The target, a transposase-associated domain-containing protein from Brassica, has the sequence: MSSGVYYRSWMDKPHLDPNTNLLTEEYVQGIGKFMRLVQQQPDAKSGMLRCPCSTCNNNKVIKEFDVWTHLYMKGFSRNYKVWYLHGEISF

The starting binder, a 117-residue nanobody, has the sequence: EVQLVESGGGLVQPGGSLTLSCAASGFTFSNYVFAWYRQAPGKKRELVAYIVTRYVNAYMKSVKGRFTISRDNAKNSVYLQMNSLRAEDTAVYYCAARHFRDEKDYWGQGTLVTVSS

Modelled complex:
């Protein structure tokens, strides 16, 4: 059961379940982790963040609730696995 | 047709508790993200909490630890448990729903919560 599991491997998988056309459970949990990071940042009070979806590509600041819709529609931007623009530190 | 009906508002003393309910109809409940918004007199409507799944939710900073959002897919209902209420929580509370693939929001008509001695 370890094959294909690596750092944020869920981001490389289809974000929608083909049977339900909804976000996969793994993808929903991953977005939840991302949102918890954003909420822990010192400037989180605005309720706004850079949208990491593949269309916005971290270039637009929108409401957190709307980011969920964008990620449902478009998924995360390709290759944005370390969330450095949202305060994540990785070495 | 999508319909959202809020209930449970009322007058409560500071430090008290209320449970708001939002009954949803006219759609497949599990396909929607739900939120509670509130609007105090003279203020902009603000997001209070939202719930994506039973386990994935978020809260505005001023209500974290005091409010709990939940959903019951079997009853087609969303709840907001409000504890340790303060005067600043006085507002009309609105239930909202958004389908995952749509940008359209559906709104209830609101329920008034007054926190006063």
């Amino acid at each position: 059961m370890s094959s294909g599991v690596y750092y944020r491997s869920w981001m490389d998988k289809p974000h929608l379940d083909p049977n339900t056309n909804l976000l996969t459970e793994e993808y929903v949990q991953g977005i939840g982790k991302f949102m918890r990071l954003v909420q822990q940042q010192p400037d989180a009070k605005s309720g706004m963040l850079r949208c990491p979806c593949s269309t916005c590509n971290n270039n637009k600041v929108i409401k957190e609730f709307d980011v969920w819709t964008h990620l449902y529609m478009k998924g995360f931007s390709r290759n944005y696995k370390v969330w450095y623009l949202h305060g994540e530190i990785s070495f | 047709e999508v319909q959202l009906v809020e209930s449970g508002g009322g007058l409560v003393q500071p430090g008290g508790s209320l449970t708001l309910s939002c009954a949803a109809s006219g759609f497949t409940f599990s396909n929607y993200v739900f939120a509670w918004y509130r609007q105090a007199p003279g203020k902009k409507r603000e997001l209070v909490a939202y719930i994506v799944t039973r386990y994935v939710n978020a809260y505005m900073k001023s209500v974290k630890g005091r409010f709990t959002i939940s959903r019951d897919n079997a009853k087609n209902s969303v709840y907001l448990q409000m504890n340790s209420l303060r005067a600043e929580d006085t507002a009309v509370y609105y239930c909202a729903a958004r389908h995952f693939r749509d940008e359209k929001d559906y709104w209830g008509q609101g329920t008034l919560v007054t926190v006063s001695s």

Residues are numbered sequentially along each chain, without an antibody numbering scheme. All structures and binding effects described here are computed, and none is measured.

The site is mostly helical. Target Glu64, Phe65, Asp66, Trp68, Thr69, Tyr72 and Met73 form a largely aromatic and acidic surface, joined by a helical stretch from Glu25 to Gln39 and a loop carrying Asn21 and Leu22. In the starting binder, Val33 of CDR1, Tyr50 of CDR2 and Arg98 of CDR3 gather around target Phe65, while binder Phe100 and Arg101 reach target Tyr72.

## Candidate 1: positions 55 and 58

The predicted verdict on tyrosine 55 to arginine with alanine 58 to leucine is improved binding. In CDR2, Ala58 only grazes target Gln39 and Glu64, whereas Leu58 rests against target Met35 and Arg36. Tyr55 has no lasting contact, and Arg55 merely brushes target Gln29 and Arg36. Binder Asn57 also gains a backbone hydrogen bond to target Arg36. The larger nonpolar side chain at 58 plausibly helps, but neither replacement is tested alone. Both are carried forward in the running best.

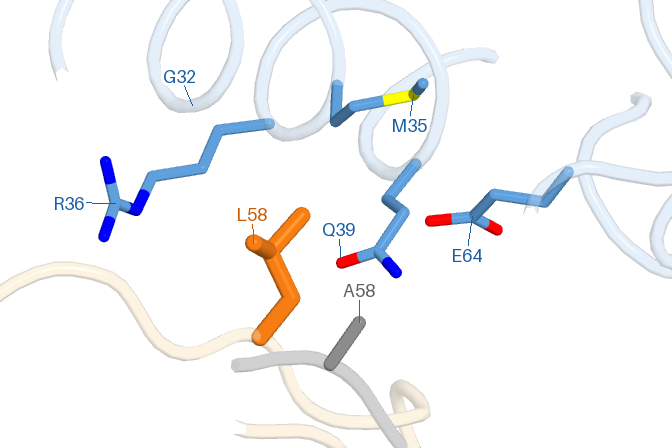
Alanine 58 to leucine, with the old side chain gray, the new one orange, and target residues including Met35 and Arg36 blue. The close-ups each come from a single predicted structure, whose polar contacts are dashed; the description keeps to bonds found in a majority of the models.

## Candidate 2: position 31

Asparagine 31 to glutamine leaves the nanobody about an equally good binder in the model. Either amide at this CDR1 position only skims target Leu22, suggesting a peripheral role. Binder Glu103 picks up contacts with target Thr69 and His70 to no evident benefit, and the running best keeps Asn31.

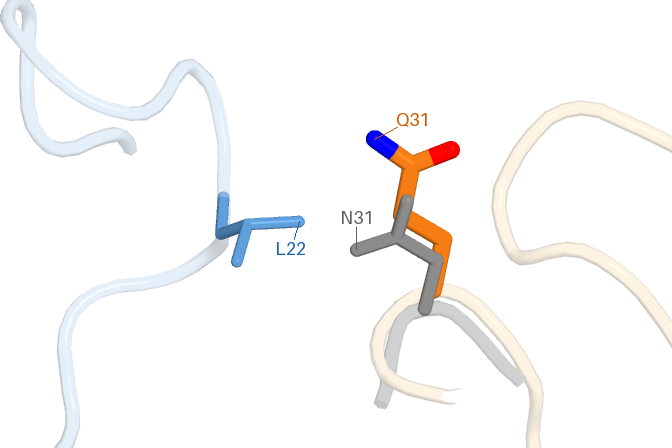
Asparagine 31 to glutamine, beside target Leu22.

## Candidate 3: position 98

Predicted binding after arginine 98 to tryptophan is far worse than that of the running best. Arg98 lies against target Phe65, hydrogen-bonds to its backbone and forms a salt bridge with target Asp66. The variant cannot be placed reliably, perhaps because a bulky, neutral ring cannot pair with the acid. Arg98 stays.

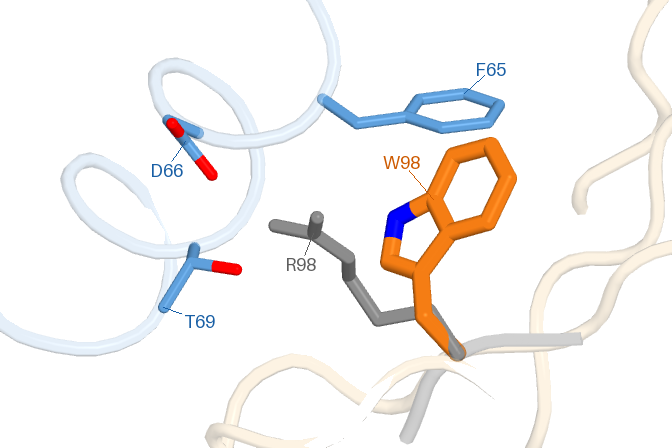
Arginine 98 to tryptophan, laid onto the earlier pose near target Phe65, Asp66 and Thr69.

## Candidate 4: positions 50 and 100

With tyrosine 50 to lysine and phenylalanine 100 to tyrosine in place, the binder is predicted to hold the target far more loosely. Tyr50 hydrogen-bonds to target Glu64 and Trp68 and sits against both and Phe65. Binder Phe100 meets target Tyr72, and its backbone bonds to target Thr69. The candidate has no dependable pose, and the loss cannot be divided between the replacements. Neither is kept.

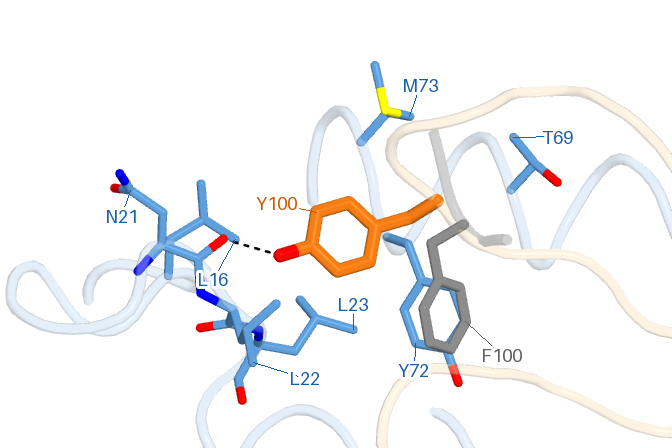
Phenylalanine 100 to tyrosine, near target Leu22, Thr69 and Tyr72.

## Candidate 5: position 50

Computed binding after tyrosine 50 to arginine is far weaker. Arginine could in principle pair with target Glu64, but no credible arrangement emerges. It probably cannot reproduce the fit of the tyrosine ring against target Phe65 and Trp68, and Tyr50 remains.

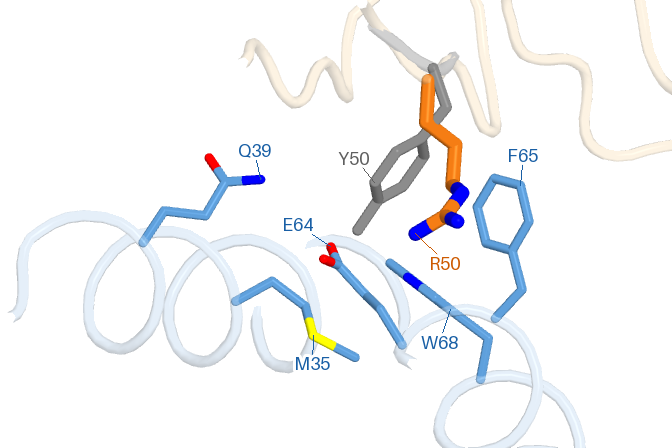
Tyrosine 50 to arginine, superposed on the earlier pose by target Glu64, Phe65 and Trp68.

## Candidate 6: position 100

On this prediction, phenylalanine 100 to arginine would make binding far weaker. The new contacts are uncertain, but a flexible, charged side chain is likely a poor substitute for a nonpolar ring against target Tyr72. The running best retains Phe100.

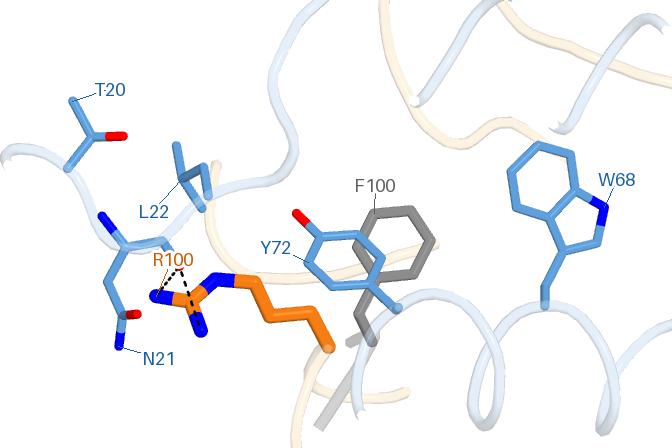
Phenylalanine 100 to arginine, with target Asn21, Leu22, Trp68 and Tyr72.

## Candidate 7: position 58

The modelled verdict on leucine 58 to lysine is greatly reduced binding, with no well-defined pose. Lysine would bring a positive charge to where leucine covers target Met35 and Arg36, so charge burial or repulsion from that arginine may be responsible. Leu58 stays.

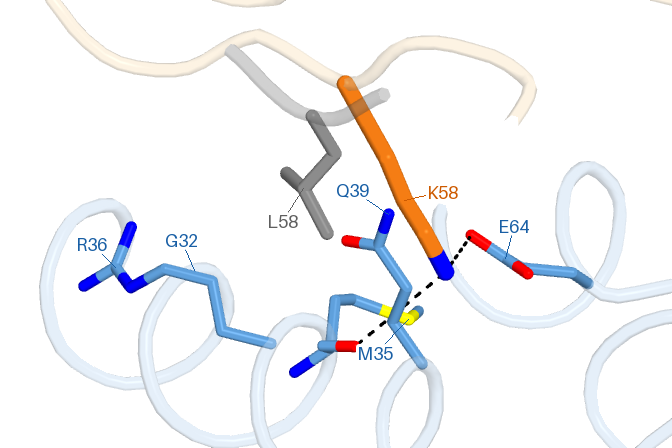
Leucine 58 to lysine, near target Met35, Arg36 and Gln39.

## Candidate 8: position 33

Valine 33 to methionine leaves the nanobody a stronger predicted binder. Val33 touches only target Phe65, while Met33 reaches both Phe65 and Trp68. Its longer, flexible, sulfur-containing side chain appears well suited to these aromatic rings. Binder Glu103 also gains packing with target Thr69 and a hydrogen bond to target His70. Met33 joins the running best.

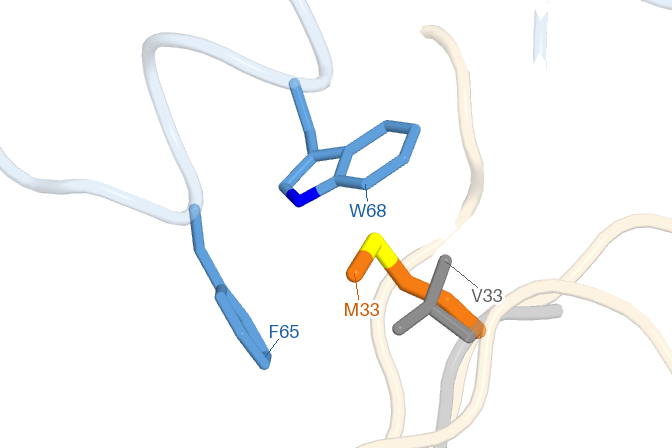
Valine 33 to methionine, beside target Phe65 and Trp68.

## Candidate 9: positions 33 and 101

Expected binding after methionine 33 to valine and arginine 101 to glutamine is worse than that of the running best. Val33 gives up target Trp68. Arg101 bonds to the backbone of target Asn21 and lies along target Tyr72 and Met73, whereas the shorter Gln101 packs and hydrogen-bonds with Tyr72 alone. Undoing the previous gain could explain the decline, so the effect of glutamine remains open. Neither replacement is kept.

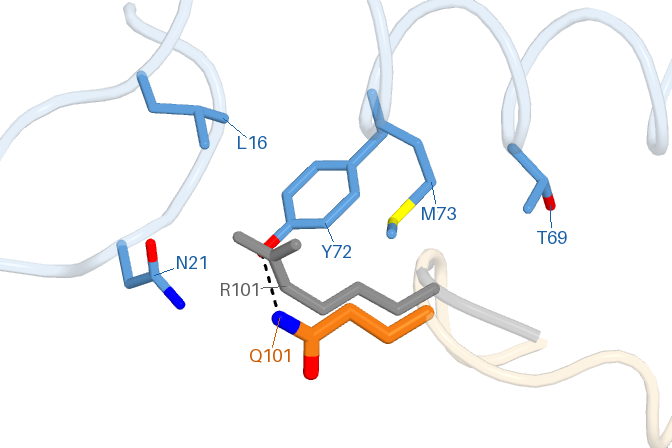
Arginine 101 to glutamine, with target Asn21, Tyr72 and Met73.

## Candidate 10: positions 58 and 98

Once leucine 58 to phenylalanine and arginine 98 to tyrosine are made, the modelled binder holds the target far more loosely. Phe58 keeps target Met35 and Arg36 and adds Gly32 and Trp68. Binder Tyr98 still touches target Phe65 but loses the backbone bond and the salt bridge to target Asp66. The pose shifts, and binder Tyr59 loses its backbone bond to target Gln39. The added packing apparently cannot offset these changes, and the pair is dropped.

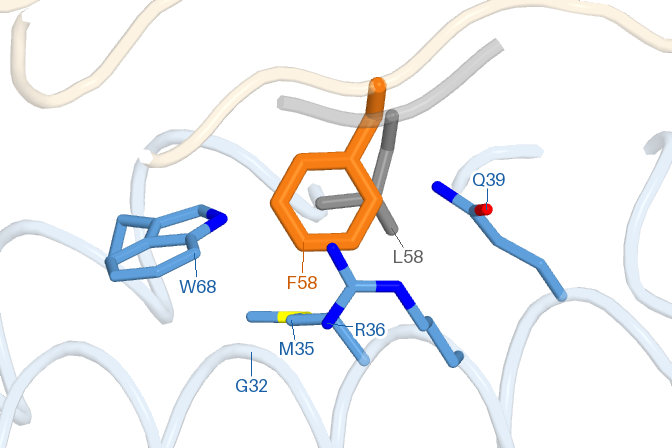
Leucine 58 to phenylalanine, among target Gly32, Met35, Arg36 and Trp68.

## Candidate 11: positions 58 and 101

Predicted binding after leucine 58 to arginine and arginine 101 to tyrosine is far weaker. Arg58 hydrogen-bonds to target Gln39 and the Met35 backbone and forms a salt bridge with target Glu64, but leaves target Arg36. Tyr101 retains only target Tyr72. Binder Asn57, Arg98 and Asp102 each lose a hydrogen bond involving backbone, so the new polar contacts may come at the expense of the wider fit. Neither replacement can be singled out, and neither is kept.

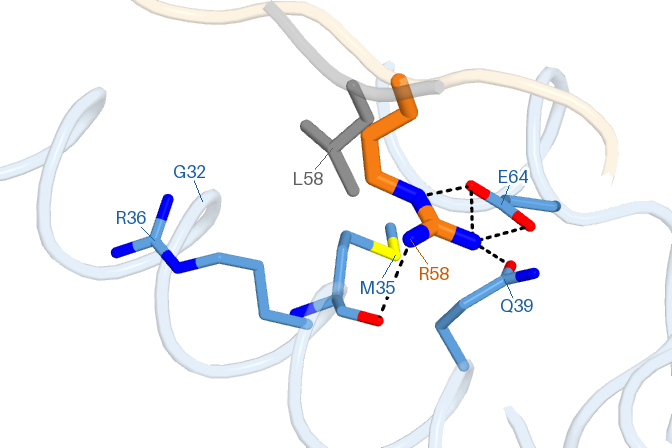
Leucine 58 to arginine, near target Met35, Gln39 and Glu64.

## Candidate 12: positions 50 and 102

On this prediction, tyrosine 50 to phenylalanine with aspartate 102 to threonine would make binding far weaker. Phenylalanine lacks the hydroxyl available to target Glu64 and Trp68. Binder Asp102, in CDR3, bonds to target Thr69 through its backbone, which threonine could in principle also do. The pose is unresolved and this pair alone cannot separate the effects. The running best is unchanged.

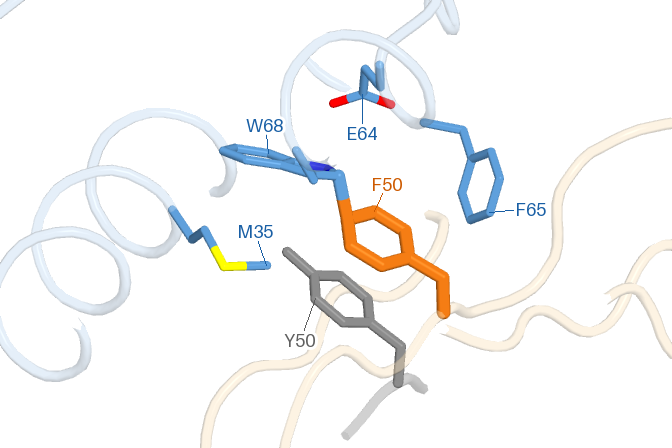
Tyrosine 50 to phenylalanine, with target Glu64, Phe65 and Trp68.

## Candidate 13: positions 56 and 98

The computed verdict on valine 56 to threonine with arginine 98 to aspartate is greatly reduced binding. Threonine adds polarity where Val56, in CDR2, rests on target Val28 and Gln29, and aspartate would put a like charge opposite target Asp66. Either could contribute, but there is no trustworthy pose to examine. Both are set aside.

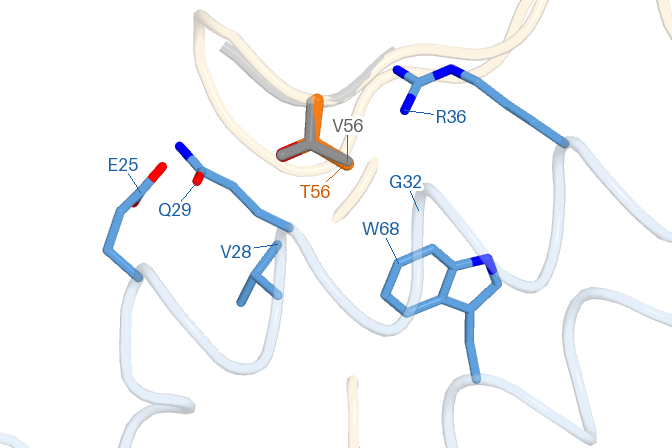
Valine 56 to threonine, laid onto the earlier pose near target Val28, Gln29 and Trp68.

## Candidate 14: position 50

Tyrosine 50 to phenylalanine, now alone, leaves the nanobody a far weaker predicted binder that cannot be positioned with confidence. Only the hydroxyl is removed, which suggests that its hydrogen bonds to target Glu64 and Trp68 are central. This replacement would also suffice to explain candidate 12. Tyr50 stays.

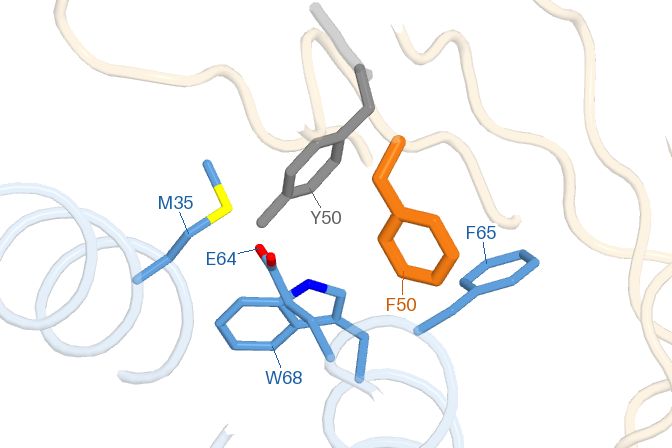
Tyrosine 50 to phenylalanine, beside target Met35, Glu64, Phe65 and Trp68.

## Candidate 15: position 33

Modelled binding after methionine 33 to aspartate is far worse than that of the running best, and the placement is unreliable. Valine and methionine both offer target Phe65 a nonpolar surface, whereas a short carboxylate is probably costly to bury there. Met33 is retained.

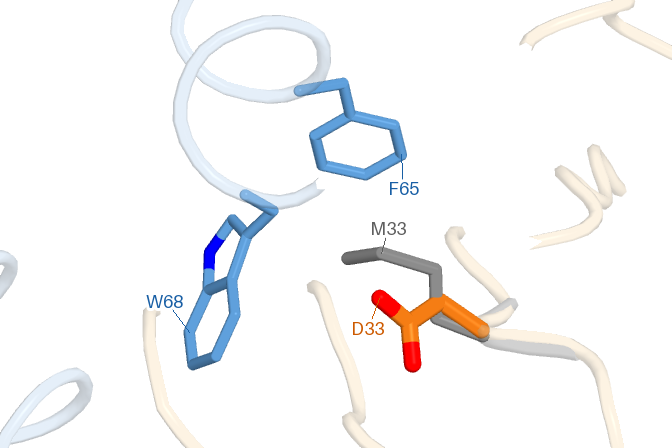
Methionine 33 to aspartate, superposed on the earlier pose by target Phe65 and Trp68.

## Candidate 16: position 98

With arginine 98 to asparagine in place, the binder is expected to hold the target far more loosely. No clear pose results. Asparagine can donate hydrogen bonds, but it has no charge to offer target Asp66 and probably too little reach. The running best keeps Arg98.

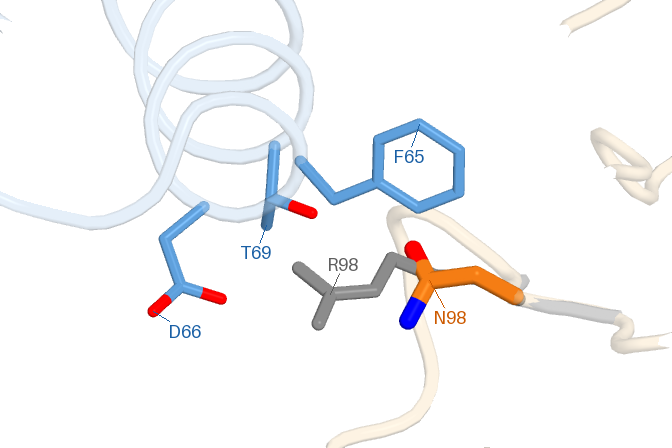
Arginine 98 to asparagine, overlaid on the earlier pose with target Phe65, Asp66 and Thr69.

## Candidate 17: position 98

Predicted binding after arginine 98 to lysine is weaker, though the loss is smaller than with tryptophan or asparagine. Lys98 preserves the salt bridge with target Asp66 and the packing against target Phe65, but not the bond to the Phe65 backbone. Binder Tyr59 and Asp102 also lose their backbone bonds. Charge seems to supply part of what is needed, with arginine's branched hydrogen-bonding group adding more. Arg98 remains.

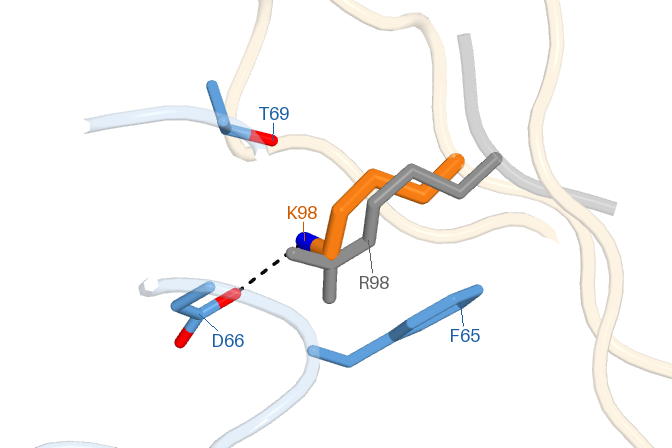
Arginine 98 to lysine, near target Phe65, Asp66 and Thr69.

## Candidate 18: position 53

On this prediction, threonine 53 to phenylalanine would make binding weaker. Thr53, in CDR2, sits against target Val28, while Phe53 finds no stable partner, possibly because the ring is too large for that spot. Binder Val56 gains contact with target Trp68 without making up the difference, and Thr53 stays.

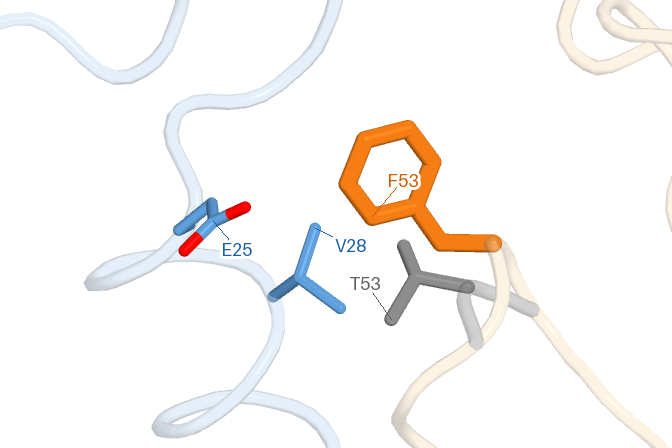
Threonine 53 to phenylalanine, beside target Glu25 and Val28.

## Candidate 19: position 105

The predicted verdict on aspartate 105 to phenylalanine is improved binding. Asp105, in CDR3, hardly reaches target Phe65, whereas Phe105 settles against it. Ring-to-ring packing is a likely cause, and removing an acid near target Asp66 may also help. The gain comes even though binder Ala35 loses target Phe65 and binder Glu103 loses target Thr69 and His70. Phe105 is carried forward.

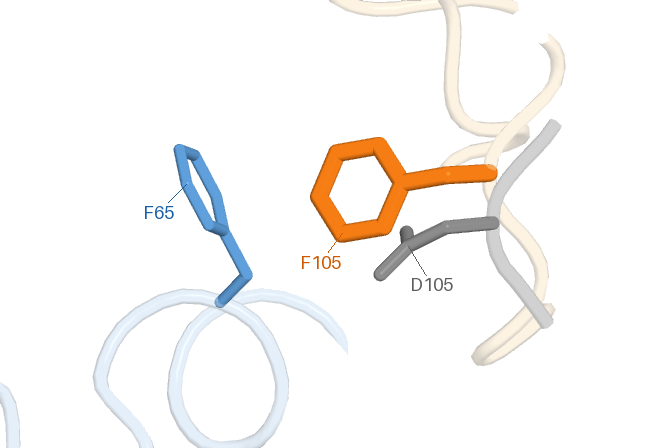
Aspartate 105 to phenylalanine, next to target Phe65.

## The resulting design and the target's preferences

Candidate 19 is the best overall. It differs from the start by Met33, Arg55, Leu58 and Phe105, has a confidently modelled interface, and is predicted to bind far better.

Its sequence is: EVQLVESGGGLVQPGGSLTLSCAASGFTFSNYMFAWYRQAPGKKRELVAYIVTRRVNLYMKSVKGRFTISRDNAKNSVYLQMNSLRAEDTAVYYCAARHFRDEKFYWGQGTLVTVSS

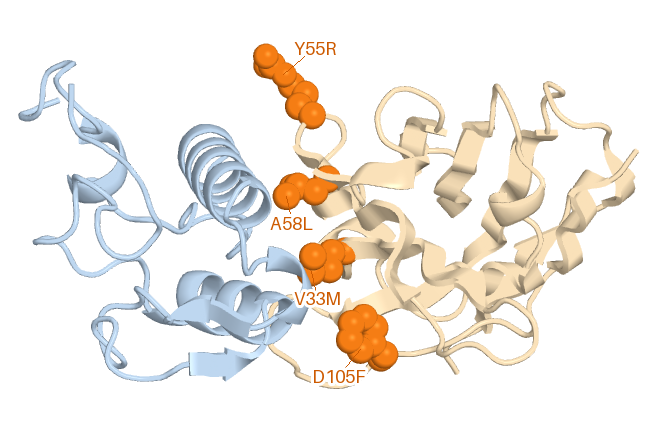
The whole final complex, with the target pale blue, the binder pale orange and the side chains that differ from the start as orange spheres.

The predictions favor a binder that surrounds target Phe65 and Trp68 with nonpolar side chains while satisfying the neighbouring acids. Binder position 50 calls for tyrosine, hydroxyl included, facing target Glu64 and Trp68. Position 98 calls for arginine, pairing with target Asp66 and the Phe65 backbone, with lysine only a partial substitute. Methionine at 33 and phenylalanine at 105 each improve predicted binding around this aromatic centre.

On the flanks, the favored binder has leucine at 58 against target Met35 and Arg36, the small threonine at 53 against target Val28, and phenylalanine at 100 against target Leu22 and Tyr72. Backbone hydrogen bonds from binder Asn57, Tyr59 and Asp102 accompany this fit. Side-chain preferences at 55, 56, 101 and 102 are less certain, because those positions change only alongside others.

The predictions argue against aspartate at 33, lysine at 58 and arginine at 100, all of which put charge into nonpolar contacts. They also disfavor a bulky ring at 53, loss of the hydroxyl at 50 and loss of the positive charge at 98.